The target is a bacteriocin immunity protein from Lactobacillaceae, a type of protein that protects bacteria from their own antimicrobial peptides. Its site is a largely helical surface with exposed aromatic side chains and flanking loops. All structures and outcomes described here were computed, and none was measured in an assay.

Target sequence: MKNRILIWEELDELISDNSLKNAERELFINARNNLNKGKNEQFVAAHLKSQLSFLSFKTPLSAKAVSFFTELSQVYLGYGRRDNISF

Starting design, a 64-residue minibinder: MSDALLDQLARAPAQFLFEIYLEEGRRAADRVLRMFRRLGEENGMEELFERAKRHYLAKVRASQ

Predicted starting complex, target first:
């Protein structure tokens, strides 16, 4: 069930989901843009996990964003090095 | 917010902290933990932070 192809399809569905907060959608759009530019999936996932982690303590994440973040963390292990600690 | 939902929300950030601990060590993870604490205090997310901290420390203890 934790398939790397499926998670990026879920990301695309969430980008269009009206229940997402704008701050969440912006992070997901940025991740999709980086994937489209050919950036490594492990790096994109690690960066997105960092961004979602910091966002979690700024505002409550929506339920769908929490579900996605949980799944992303299970499918892509590793935060990618210090340069992925988002700010 | 329910305790179950709050606990679910805390798990992914705790896992992120634990991955920093494994890859860069305790000092690096502690710096990020302090950043999360400050953000939690600034934004009224203190209970979420305390749960994330608890999960993270439990992961560290289990890894020793």
């Amino acid at each position: 069930m934790k398939n790397r192809i499926l998670i990026w399809e879920e990301l695309d569905e969430l980008i269009s989901d009206n229940s997402l907060k704008n701050a969440e959608r912006e992070l997901f759009i940025n991740a999709r843009n980086n994937l489209n530019k050919g950036k490594n999936e492990q790096f994109v996932a690690a960066h997105l996990k960092s961004q979602l982690s910091f966002l979690s303590f700024k505002t409550p994440l929506s339920a769908k964003a929490v579900s996605f973040f949980t799944e992303l963390s299970q499918v892509y292990l590793g935060y990618g090095r210090r340069d992925n600690i988002s700010f | 917010m329910s305790d179950a939902l709050l606990d679910q929300l805390a798990r992914a950030p705790a896992q992120f902290l634990f991955e920093i601990y494994l890859e860069e060590g305790r000092r690096a993870a502690d710096r990020v933990l302090r950043m999360f604490r400050r953000l939690g205090e600034e934004n009224g997310m203190e209970e979420l932070f305390e749960r994330a901290k608890r999960h993270y420390l439990a992961k560290v203890r289990a890894s020793q």

The binder's first helix ran from target Val66 and Phe69 to the loop bearing Tyr79, while its second and third helices gathered around target Phe57. Each variant was made from the running best, initially this design.

The I20E variant, modelled with the target, was seemingly a far weaker binder. Binder Ile20 had rested against target Tyr79, and with glutamate the complex could not be placed reliably. A charge was probably a poor replacement for hydrocarbon beside that ring.

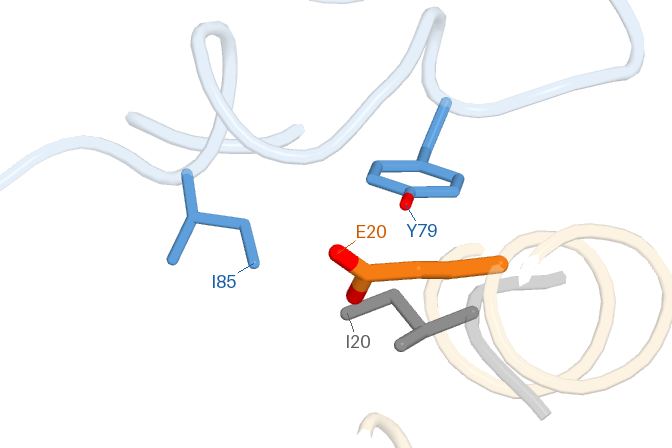
I20E laid onto the earlier pose near target Tyr79 and Ile85, with the old side chain gray, the new one orange and target residues blue. These views use one predicted model apiece and draw its polar contacts as dashes; the description keeps to bonds found in a majority of the models.

For E24M, the computation gave much weaker binding. Binder Glu24 had also touched target Tyr79, and methionine left the binding arrangement uncertain. The lost negative charge may have mattered, since target Arg81 and Arg82 lay nearby.

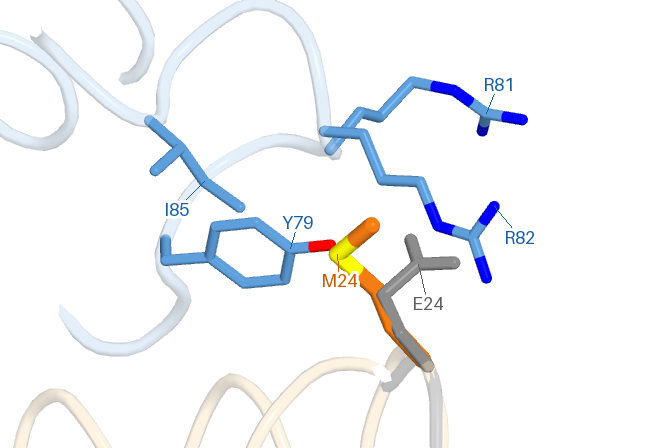
E24M laid onto the earlier pose near target Tyr79, Arg81 and Arg82.

F36Q yielded a binder predicted to grip far less firmly than the running best. Binder Phe36 had covered target Ser53, Phe54 and Phe57. Glutamine hydrogen-bonded to Ser53 and kept Phe57 but lost Phe54, while binder Glu19 let go of target Leu77 and Gly78. One hydrogen bond apparently could not replace a hydrophobic surface.

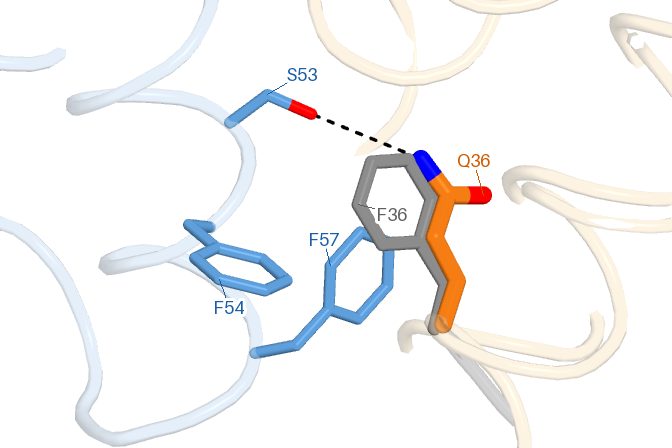
F36Q with target Ser53, Phe54 and Phe57.

On this prediction, F16L would make binding much weaker. Binder Phe16 had spanned target Lys49, Ser50, Ser53 and Tyr79, whereas leucine only grazed Ser50 and Tyr79, and contacts elsewhere fell away. Leucine was probably too small to bridge the target's helix and loop.

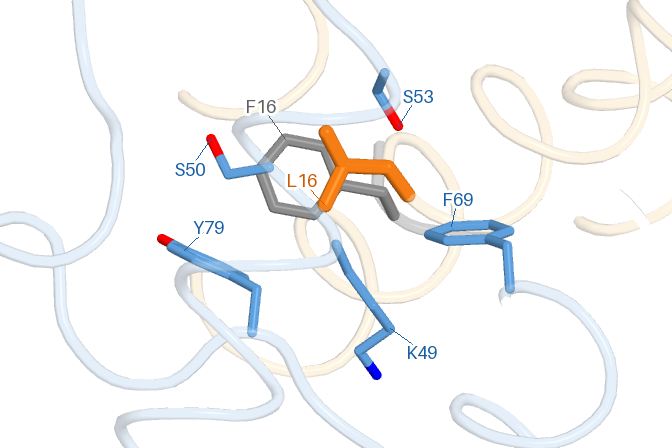
F16L with target Lys49, Ser50, Ser53 and Tyr79.

M45F appeared to impair predicted binding. Met45, in a binder loop, had lain against target Phe57 and Pro60. Phenylalanine also reached Lys58 and Thr59, but binder Leu48 lost target Ser56. The rigid ring may have displaced its neighbours, so touching more residues brought no gain.

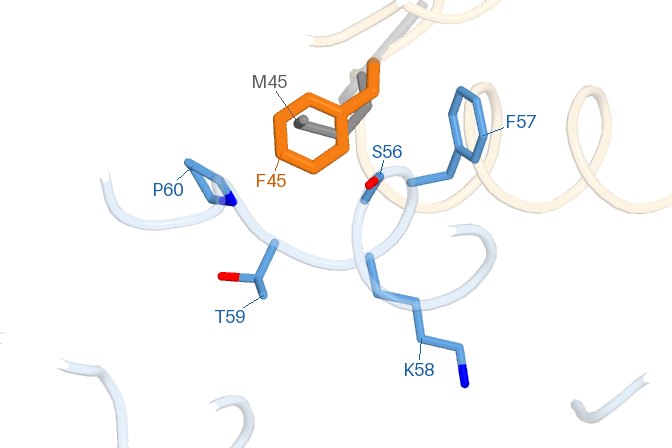
M45F with target Phe57, Lys58, Thr59 and Pro60.

The modelled E24S variant was seemingly a much weaker binder. Serine made no lasting target contact where glutamate had met Tyr79. Although binder Phe16 gained target Phe54, the first helix lost contacts with target Val66 and Phe69. Like methionine, serine removed the charge, a possible common cause.

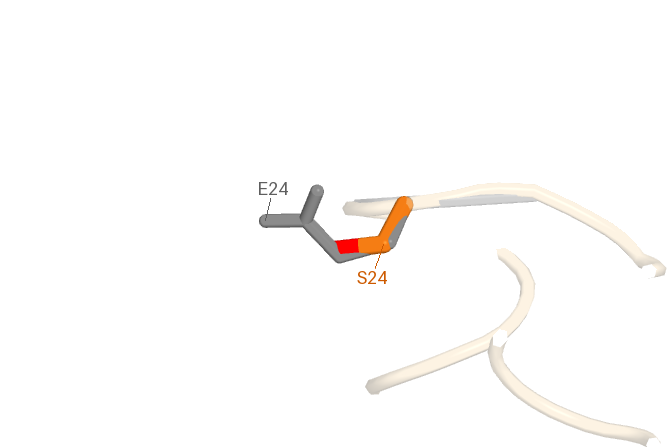
E24S, with the old binder laid onto the new pose and no target residue close enough to be drawn.

Computed binding for E19A was far weaker. Binder Glu19 had formed a salt bridge with target Lys49, hydrogen-bonded to the Gly78 backbone and leaned on Leu77 through Tyr79. Alanine can make neither polar interaction, which plausibly explains why no dependable model of the complex emerged.

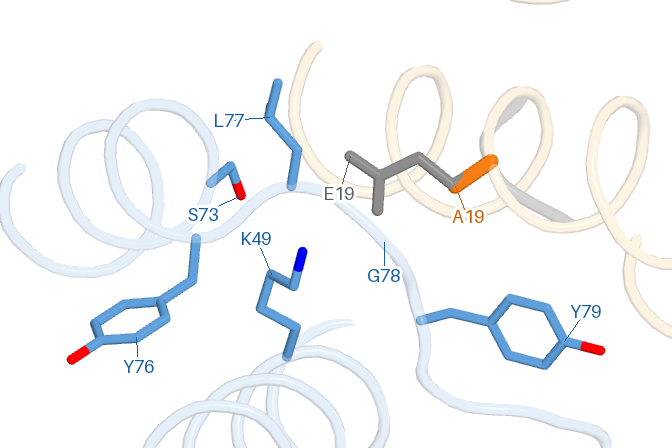
E19A laid onto the earlier pose near target Lys49, Leu77, Gly78 and Tyr79.

F36L gave a binder expected to hold on about as firmly as the running best, and it was not adopted. Leucine lost target Ser53 but kept Phe54 and Phe57, while binder Leu9 and Phe16 picked up contacts. Set beside glutamine, this suggested that position 36 needed hydrophobicity more than a ring.

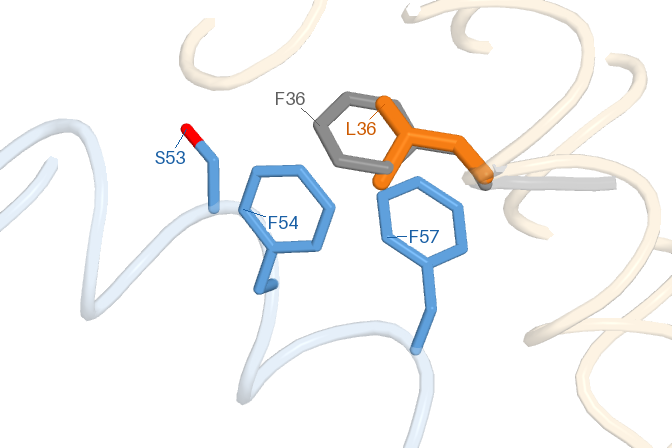
F36L with target Ser53, Phe54 and Phe57.

E23R would, by the prediction, make binding far weaker. Binder Glu23 had touched target Tyr79 and hydrogen-bonded to its backbone, and with arginine no trustworthy pose was found. Arginine cannot accept that hydrogen bond, and target Arg81 may have repelled it.

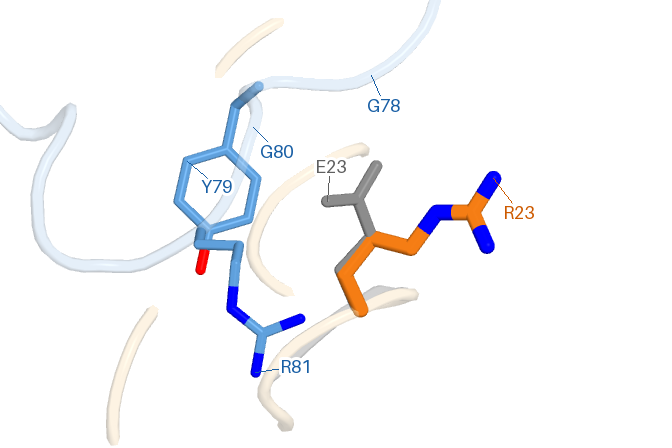
E23R laid onto the earlier pose near target Gly78 through Arg81.

L48I appeared to impair modelled binding severely. Binder Leu48 had sat against target Ser56 and Phe57, and isoleucine left the docking unresolved. The two residues are the same size, so branching closer to the backbone may have disturbed the fit or the helix.

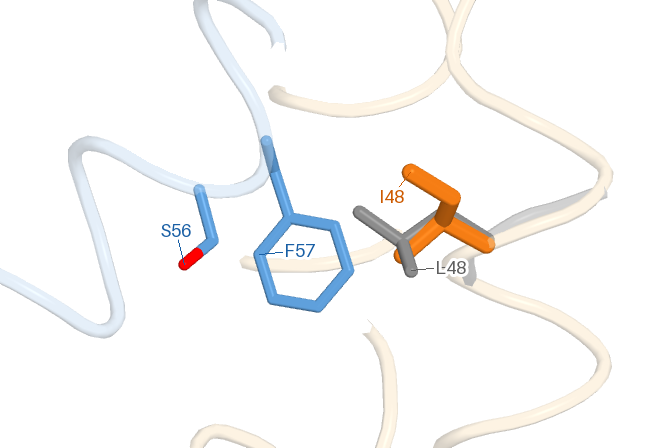
L48I laid onto the earlier pose near target Ser56 and Phe57.

The A12E variant was, as modelled, a far weaker binder. Binder Ala12 had nestled against target Phe69, and the variant could not be positioned with confidence. Glutamate probably forced both bulk and charge into a close hydrophobic contact.

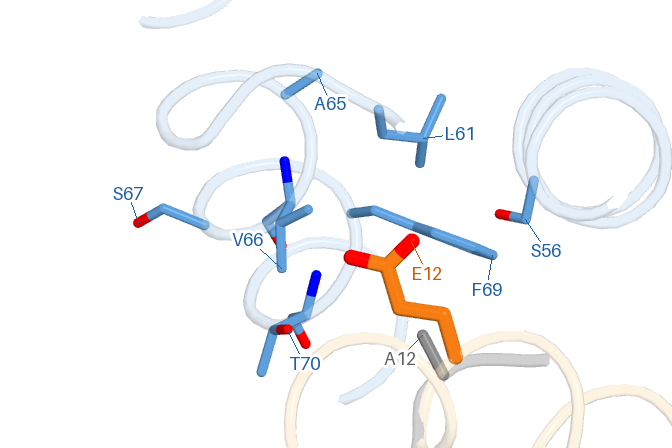
A12E laid onto the earlier pose near target Leu61, Val66 and Phe69.

For G40A, the computation gave tighter binding, and this variant became the running best. Binder Gly40 had only brushed target Phe57, whereas alanine settled against it. The added methyl group likely filled a small gap, and alanine also favors a helix more than glycine does.

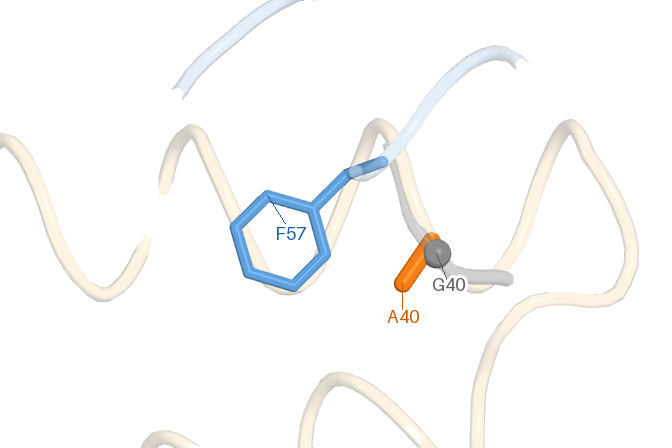
G40A with target Phe57.

M35E yielded a binder predicted to grip more firmly, and it was carried forward with G40A. Binder Met35 had contacted target Phe54 and Phe87, while glutamate scarcely reached Phe54. Elsewhere, binder Leu5 gained target Ala63 and Val66, and binder Gln8 hydrogen-bonded to target Thr70, though some other contacts were lost. The binder may have shifted slightly, but the contacts at position 35 did not explain the gain.

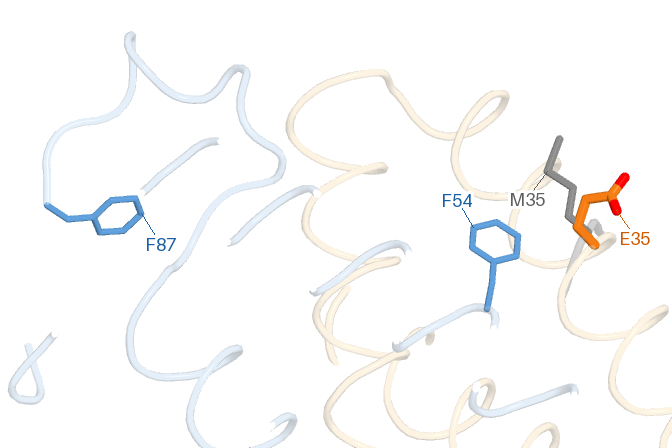
M35E with target Phe54 and Phe87.

On this prediction, A40V would make binding much weaker. Valine still touched target Phe57, as alanine had, while binder Gln8 lost some contact with target Thr70. Those changes explained little. The gap may have had room for only a methyl group, and valine is also less suited to helices.

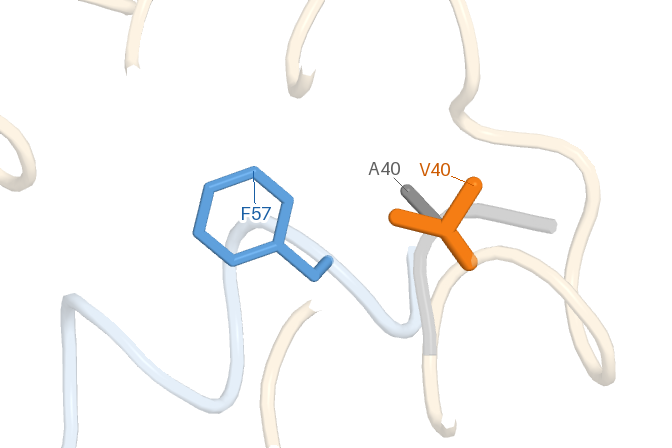
A40V with target Phe57.

E24D appeared to have little effect on predicted binding, and the running best stood. Aspartate kept glutamate's contact with target Tyr79 and added a hydrogen bond to it. With both acids tolerated and both neutral residues disfavored, charge seemed to matter more than length here.

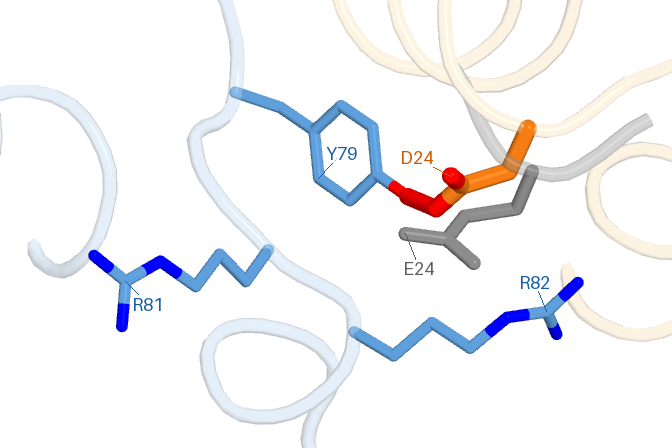
E24D with target Tyr79, Arg81 and Arg82.

The modelled L39Y variant was seemingly a far weaker binder. Binder Leu39 had fitted among target Phe54, Phe57 and Lys58, and tyrosine produced no reliable arrangement of the two proteins. Its long, rigid side chain probably overfilled that space.

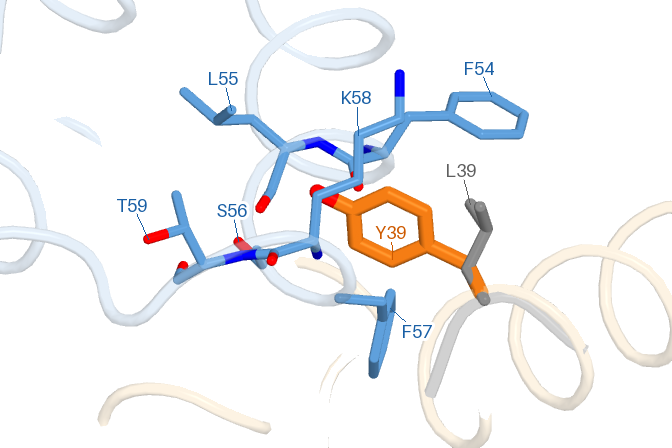
L39Y laid onto the earlier pose near target Phe54, Phe57 and Lys58.

Computed binding for P13I was tighter, making it the running best. Isoleucine met the same target residues as proline had: Ser53, Phe57 and Phe69. Binder Phe16, Glu23 and Glu35 gained contact with target Lys49, Gly78 and Phe54 respectively, while binder Gln8 left target Val66 and Thr70. Isoleucine may have filled the space better, and it restored a backbone amide hydrogen to the helix.

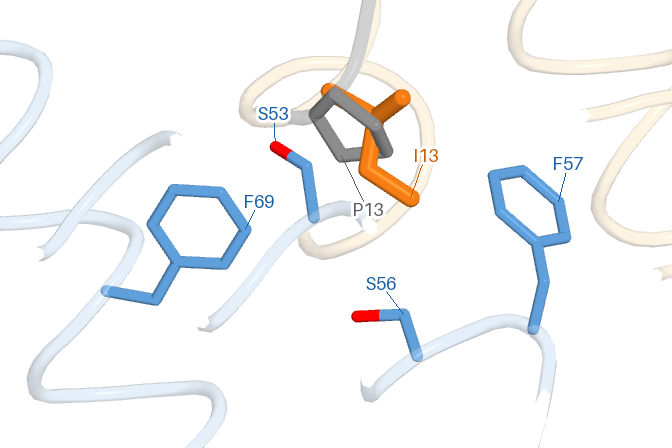
P13I with target Ser53, Phe57 and Phe69.

The best design overall carried P13I+M35E+G40A. It was predicted to bind far better than the start, with a confidently modelled interface.

Final design: MSDALLDQLARAIAQFLFEIYLEEGRRAADRVLREFRRLAEENGMEELFERAKRHYLAKVRASQ

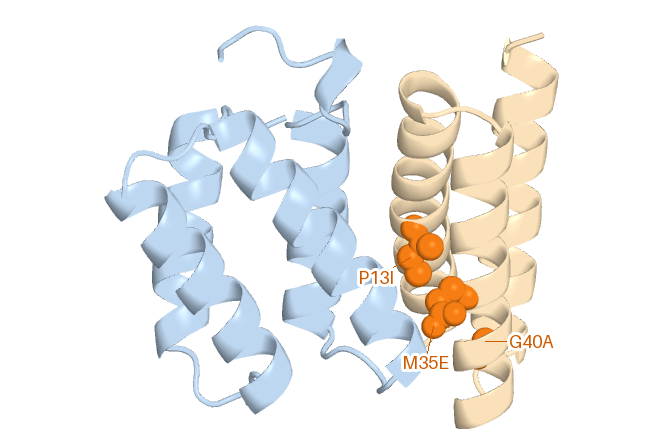
The final complex, with the target pale blue, the binder pale orange and the side chains that differ from the start as orange spheres.

For this target, the predictions favor a closely fitted hydrophobic surface around its Phe54, Phe57 and Phe69. On the binder, that means isoleucine at 13, phenylalanine or leucine at 36, leucine at 39 and 48, flexible methionine at 45, and small alanine at 12 and 40. Toward target Lys49 and the Tyr79 loop, they favor binder Phe16 and Ile20 alongside acidic residues: Glu19, Glu23 and either acid at 24. Glutamate is also preferred to methionine at binder position 35, for unclear reasons.

The predictions disfavor charged or polar side chains at binder positions 12, 20 and 36, loss of the acids at 19, 23 and 24, a smaller residue at 16, extra bulk at 39, 40 and 45, and branching near the backbone at 48.